# A minibinder interface on a barnacle lectin

The target is a BRA-3-like lectin, or possibly one domain of it, from the goose barnacle Pollicipes pollicipes.

Target sequence: MVWVASLLACLALPLATADAPTCPPGWTLLPTVGAGVVIGTCYYESDYESNWVSAKRTCEQFVHPEDPTIKGALASVHSLYENAFIFDNVTNSRNAWLGLNQRQNVGDWVWDDDTRVNFEFWLAGYPKADDGLDCVSQASPLQSRCGEWVNADCTTNVHFACEMAAKTA

The starting design is a 74-residue minibinder: MRLSAGITPEEFREILAEFEEFVARIWRRMGFEEKRKVYRMLAALYGVLVEALRSGRPRISYEEIDRAFDEVLR

Co-folded model of the target and the binder:
Amino acid sequence: MVWVASLLACLALPLATADAPTCPPGWTLLPTVGAGVVIGTCYYESDYESNWVSAKRTCEQFVHPEDPTIKGALASVHSLYENAFIFDNVTNSRNAWLGLNQRQNVGDWVWDDDTRVNFEFWLAGYPKADDGLDCVSQASPLQSRCGEWVNADCTTNVHFACEMAAKTA
Amino acid sequence: MRLSAGITPEEFREILAEFEEFVARIWRRMGFEEKRKVYRMLAALYGVLVEALRSGRPRISYEEIDRAFDEVLR
Repeated sequence: MVWVASLLACLALPLATADAPTCPPGWTLLPTVGAGVVIGTCYYESDYESNWVSAKRTCEQFVHPEDPTIKGALASVHSLYENAFIFDNVTNSRNAWLGLNQRQNVGDWVWDDDTRVNFEFWLAGYPKADDGLDCVSQASPLQSRCGEWVNADCTTNVHFACEMAAKTA
Repeated sequence: MRLSAGITPEEFREILAEFEEFVARIWRRMGFEEKRKVYRMLAALYGVLVEALRSGRPRISYEEIDRAFDEVLR
């Protein structure tokens, strides 16, 4: 094992896996790079269905085992690729709660993790203006084609996606 | 002899971000099959980025990018 790593090093491998960001067991890493530093986000999908409030609480109970200051939240989505990654690699295209909601003020969509809403991927005809549809899921292929978003009653039971920051070395 | 052929992961990420912004501007005008092809293309291209980052490679070859395009366009 050590000798195999040494042979690969002789083939010229710079950044080395020693600096790779890490996720808790069972979570899925999405790495990226910015300003020359490899960083990432970890995602988890529930293997059961829940209402939005219970899903939020569940996500918030997760803590990174290597850094207890890193806590979970319902996933926020900030790009088409993040949406695609969650849809295809995390939830396996199941209907899943995201952190987007208007529970505090109708008409004011916010991420539950307080990140800026800088990307939207609504299904055609959404968000619906009907009362009580205050939580957002990434819709399954029964309803969407590319994991577009729908608003729904927050008491509906669907799967959910959590996120946390990947721990850097 | 041959100079480095390819781009860094950071350069590629920047190009992909520009592509995403372009797609976002035209998304509503695209037909269903066009949306599916673009979504699959994006996933394949980011897959190249993710693999390079996991492997610690300093450059992504243009051949890798071309292969990702070819697999989606089949």

The site on the target comprises strands running from P31 to V38, a helix from L80 to D88, and loops around F121 and C146. The binder faces it with its first two helices. Each trial makes replacements in the best design so far, called the reference. All structures and binding outcomes are computational estimates, and none has been measured.

## Along the strands and the target helix

With E10D, F32Y and L53I, predicted affinity falls in trial 1. In the reference, binder E10 hydrogen-bonds to the target backbone at A35 and G36, F32 rests on target R145, and L53 covers target P31, T32 and V33. The variant cannot be placed reliably, and no single replacement can be blamed.

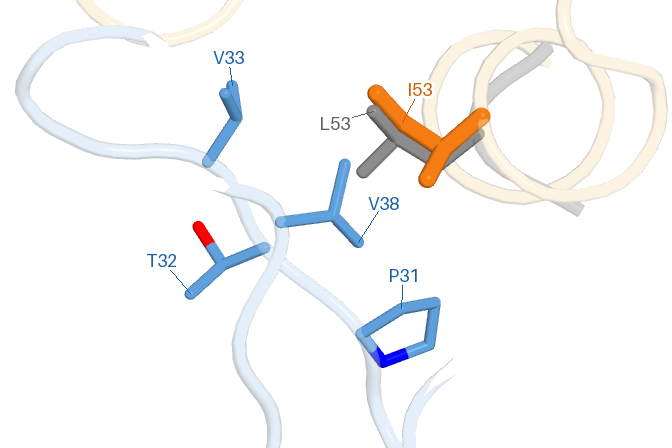
L53I is overlaid on the reference pose near target P31, T32 and V33, with the old side chain gray, the new one orange and target residues blue. In every panel, a dashed line is a polar contact in that particular model; some don't hold up in repeat predictions, and the text doesn't count them.

Trial 2 evaluates Y46K and G56W, and the result is a looser predicted binder. Binder Y46 lies against target Y81, whereas G56 has no lasting partner. Losing the aromatic pairing is a plausible cause, although the variant's position is uncertain.

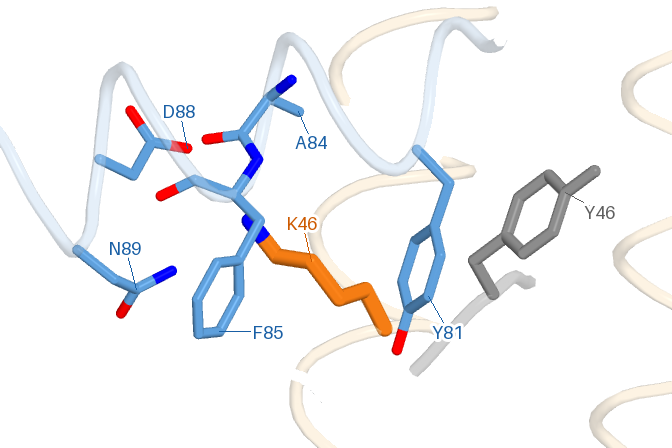
Y46K is shown with target Y81, A84 and D88.

In a word, the prediction for V50I in trial 3 is neutral. The larger side chain keeps valine's contact with target P31 and also reaches Y81, without evident benefit. The reference keeps valine.

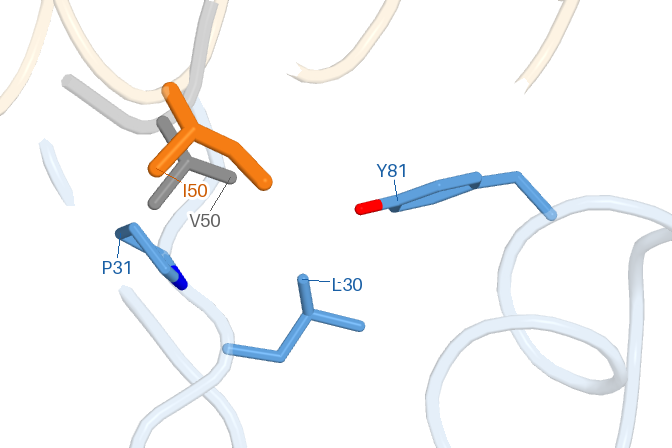
V50I is shown with target L30, P31 and Y81.

With K35G, L53M and P58F in trial 4, modelled affinity drops. Binder K35 grazes target C146, L53 sits on the strands, and P58 makes no stable contact. No dependable pose emerges; glycine may destabilize the second helix, but its effect is not isolated.

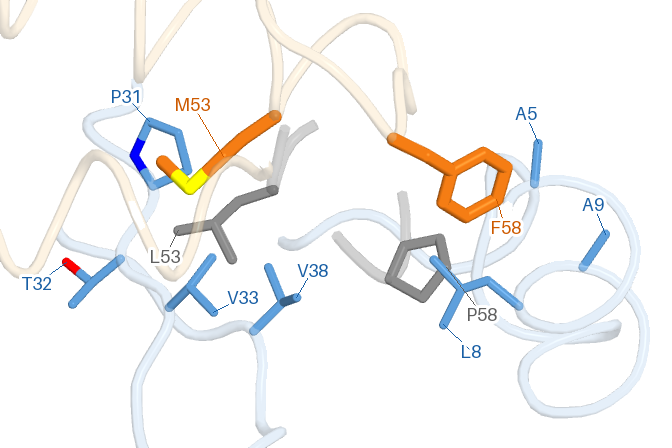
L53M and P58F are shown with target L8, P31, V33 and V38.

Trial 5 tests V23A, Y46Q and R54D, giving a binder expected to hold more loosely. Binder V23 only brushes target L80 and R54 has no settled partner, leaving Y46 against target Y81 as the main contact at stake. The variant has no trustworthy pose, but a second loss involving Y46 suggests that its ring matters.

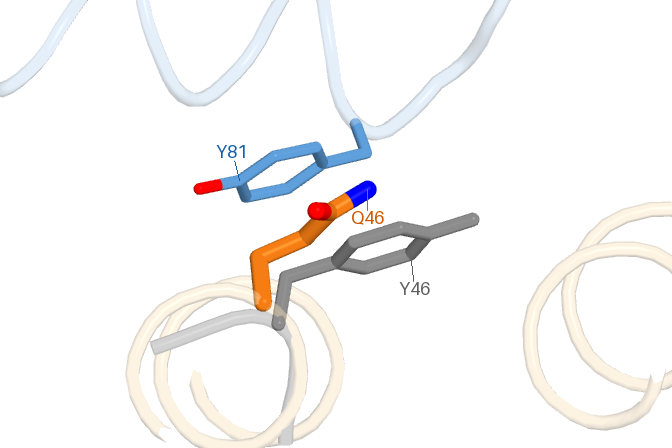
Y46Q is overlaid on the reference pose beside target Y81.

## The C146 loop and the neighboring surface

The predicted verdict on M30L and F32Y, in trial 6, is far better. Position 30 has no persistent contact before or after, while the ring at 32 moves from target R145 to S144 and C146. The binder shifts: its W27 meets target E148, R28 meets target A124, and K35 hydrogen-bonds to the backbone of target S144. Hydrogen bonds to the target backbone are lost from binder E10 (to A35 and G36) and Y39 (to A84).

Tyrosine's more polar ring may suit this loop and encourage the new seating, although a contribution from L30 cannot be excluded. Both replacements enter the reference.

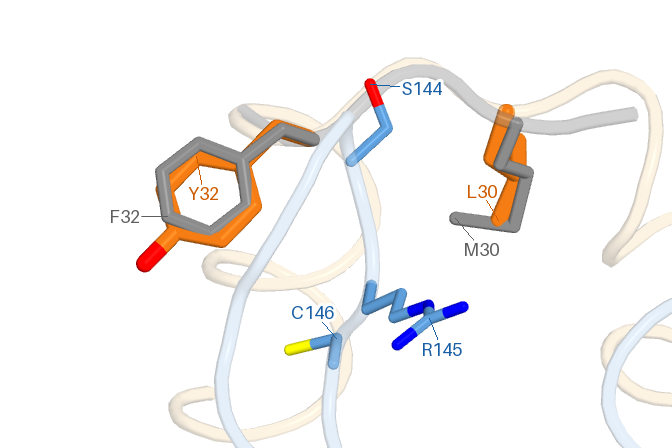
F32Y and M30L are shown with target S144, R145 and C146, with the old binder overlaid on the new pose.

With Y39F in trial 7, predicted affinity falls sharply. Binder Y39 nestles among target L80, A84, F87 and C146, hydrogen-bonding to N83 and the C146 backbone. Phenylalanine lacks only the hydroxyl, yet the variant finds no reliable placement. This suggests that the hydroxyl anchors the binder between the target's helix and loop.

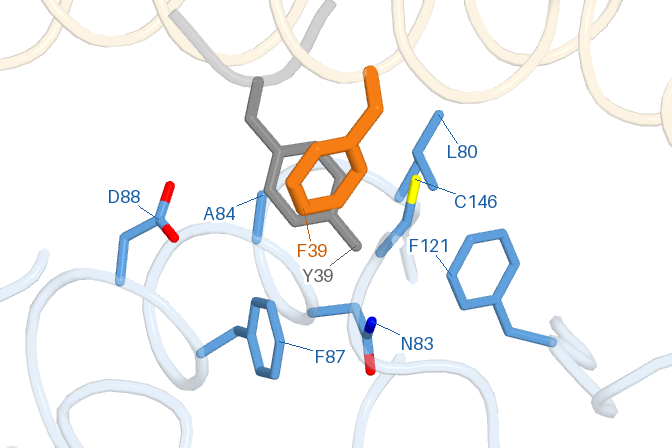
Y39F is shown with target L80, N83, F87 and C146.

Trial 8 pairs V23M with Y39F, and the modelled binder is far looser. Methionine offers a longer nonpolar chain where binder V23 meets target L80, but the pose is again unresolved. The missing hydroxyl could explain the whole loss, so little is learned about methionine.

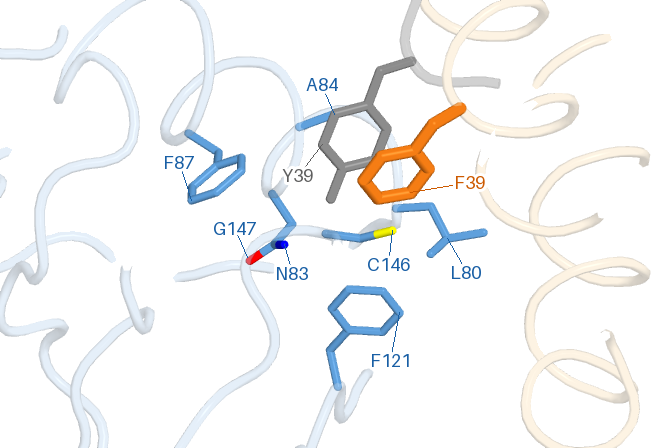
Y39F is shown with target N83, A84, C146 and G147.

For Y32R in trial 9, the prediction is much worse. The tyrosine lies against target S144 and C146, and no convincing arrangement is found with arginine. A flexible, charged chain probably substitutes poorly for the ring, especially near the positive target R145.

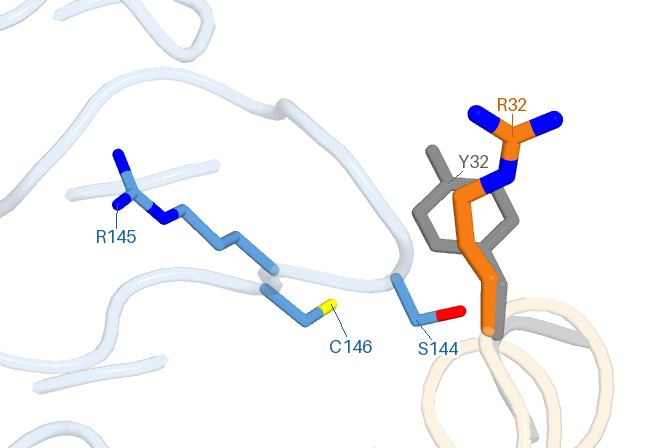
Y32R is overlaid on the reference pose beside target S144, R145 and C146.

## The nonpolar surface from L80 to the strands

With R13E, L42V and V50A in trial 10, computed affinity drops steeply. In the reference, binder R13 touches target V33, L42 meets target L80 and Y81, and V50 meets target P31 and V38. Shortening two nonpolar side chains may leave gaps, although the charge reversal could also contribute and the new contacts are uncertain.

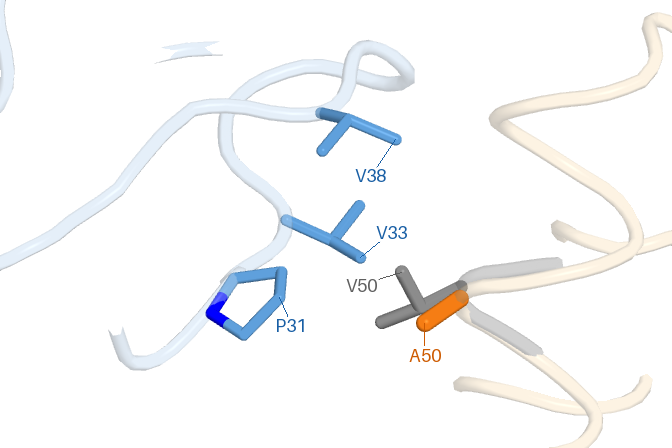
V50A is overlaid on the reference pose near target P31, V33 and V38.

Trial 11 examines L42Y and Y46L, which yield a much looser predicted binder. Both original residues contact target Y81, and L42 also contacts target L80. The exchange preserves composition but leaves no credible pose, implying that the placement of each shape matters as well as hydrophobicity.

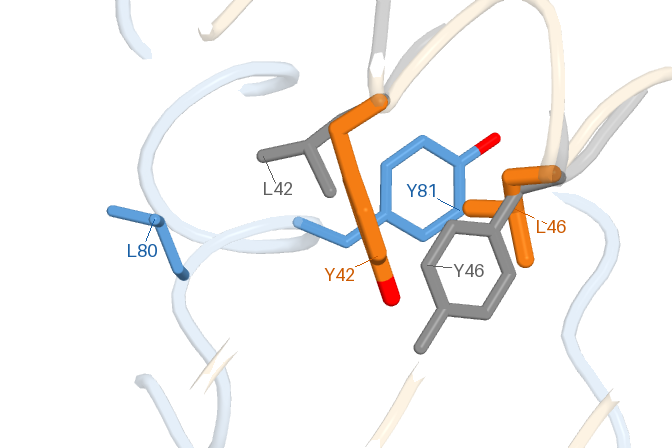
L42Y and Y46L are overlaid on the reference pose beside target L80 and Y81.

In a word, L53V in trial 12 is predicted to be better. Leucine contacts only target V33, whereas valine meets V33, V37 and V38, and binder V50 gains target T32. The shorter, branched side chain may let the helix settle closer to these valine-rich strands. V53 is carried forward.

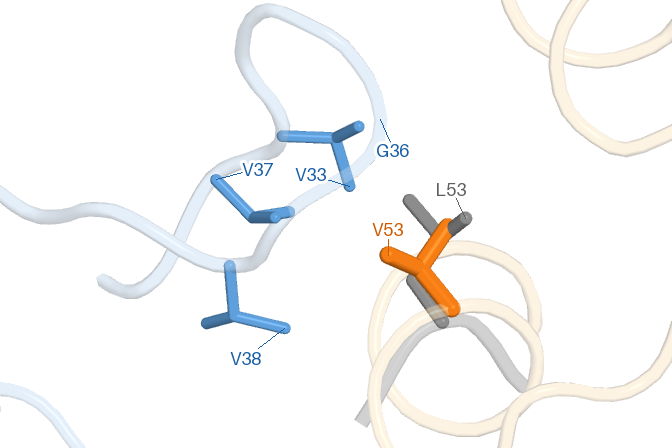
L53V is shown with target V33, G36, V37 and V38.

## Charged and aromatic contacts across the site

With R36N in trial 13, expected affinity falls greatly. Binder R36 forms a salt bridge with target D88 and leans on C146, while the short, neutral asparagine keeps neither contact. The binder shifts, and despite some new contacts, its Y32 leaves target S144 and its Y39 leaves target L80. The salt bridge probably helps hold the whole orientation.

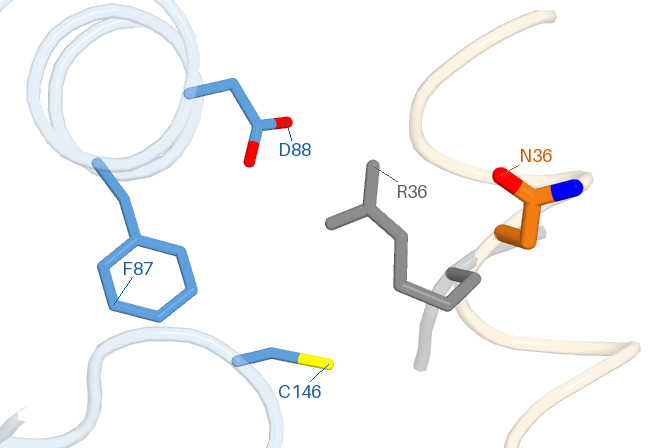
R36N is shown with target F87, D88 and C146.

Trial 14 evaluates W27S, and predicted binding is far looser. The tryptophan spans target L80, F121 and E148 and hydrogen-bonds to E148; serine merely skims F121. As the pose changes, binder E20 loses target L80 and R28 loses target A124. Serine appears too small to replace the indole's combination of broad surface and hydrogen-bond donor.

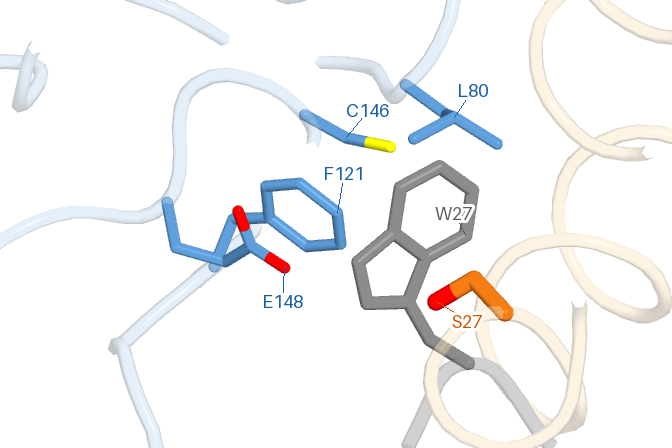
W27S is shown with target L80, F121, C146 and E148.

The computed verdict on Y46V in trial 15 is far worse. Valine still touches target Y81, but the binder moves. Its E20 gains target S79, while W27 loses target E148 and Y32 loses target S144. The bulk of Y46 may therefore support distant contacts, consistent with the losses in variants carrying lysine, glutamine or leucine here.

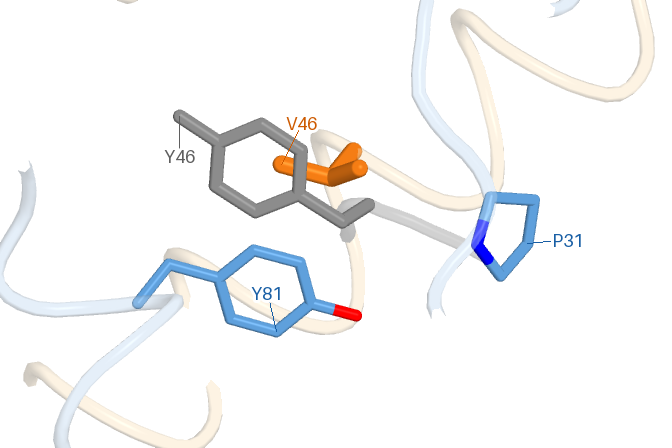
Y46V is shown with target P31 and Y81.

With K35R and V53L in trial 16, modelled affinity falls a long way. Binder K35 hydrogen-bonds to the target S144 backbone, touches C146 and forms a salt bridge with E148, while V53 fits against the strands. The variant cannot be positioned with confidence. Leucine reverses the change of trial 12, and arginine's broader head may also fit poorly despite its conserved charge.

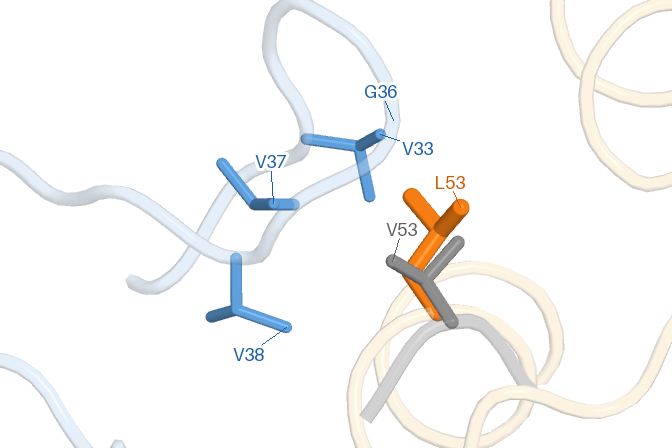
V53L is overlaid on the reference pose near target V33, V37 and V38.

## The margins of the binding face

Trial 17 tests R13V, V38L and R54A, producing a far looser predicted binder. Light contacts from binder R13 to target V33 and from binder V38 to target L80 disappear. Position 54 trades its contact with target A16 for a glancing one with target V38. The pose shifts, separating binder W27 from target E148 and Y32 from target S144, but the modest local changes do not clearly explain so large a loss.

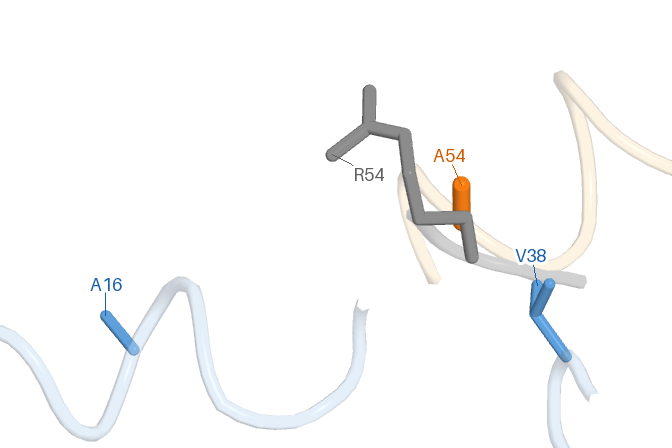
R54A is shown with target A16 and V38.

Summed up in a word, the prediction for I7V, V23M and A24V in trial 18 is better. Position 7 still makes no regular contact, and M23 touches target L80 more lightly than valine does. V24 reaches target L80 and F121, where alanine has no stable contact. Filling this nonpolar space is the likeliest explanation, though no variant isolates it. All three replacements are kept.

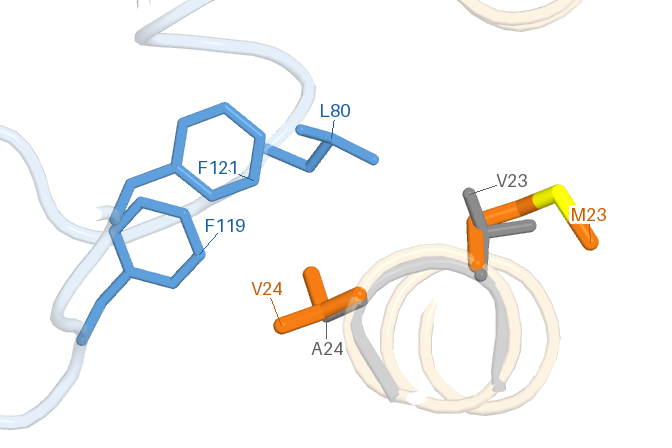
A24V and V23M are shown with target L80, F119 and F121.

## The interface as a whole

The best design carries I7V, V23M, A24V, M30L, F32Y and L53V, and is predicted to bind far better than the start, with a confidently modelled interface.

Final sequence: MRLSAGVTPEEFREILAEFEEFMVRIWRRLGYEEKRKVYRMLAALYGVLVEAVRSGRPRISYEEIDRAFDEVLR

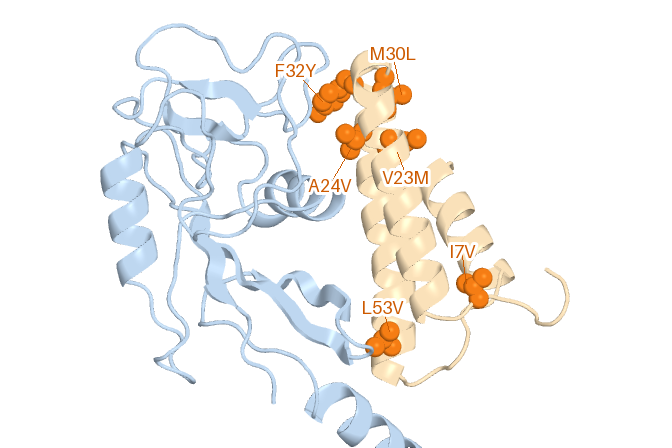
The final complex is shown with the target pale blue, the binder pale orange and side chains that differ from the start as orange spheres.

The predictions favor a binder that surrounds target L80 and Y81 with nonpolar and aromatic side chains and secures them with polar bonds. Single replacements give the clearest support to four binder rings: W27 against target F121 and E148, Y32 on the C146 loop, Y39 with its hydroxyl bonded to target N83 and the C146 backbone, and Y46 against target Y81. They also favor arginine at binder position 36, opposite target D88, and a compact valine at 53 on the strands, while position 50 accepts valine or isoleucine.

Less direct evidence supports valine at binder position 24, leucine at 42 and lysine at 35. Binder E20 hydrogen-bonds to the target backbone at L80 and Y81 but is never varied. The predictions argue against shrinking or removing the aromatic rings, deleting the Y39 hydroxyl, breaking the R36 salt bridge or lengthening V53 to leucine.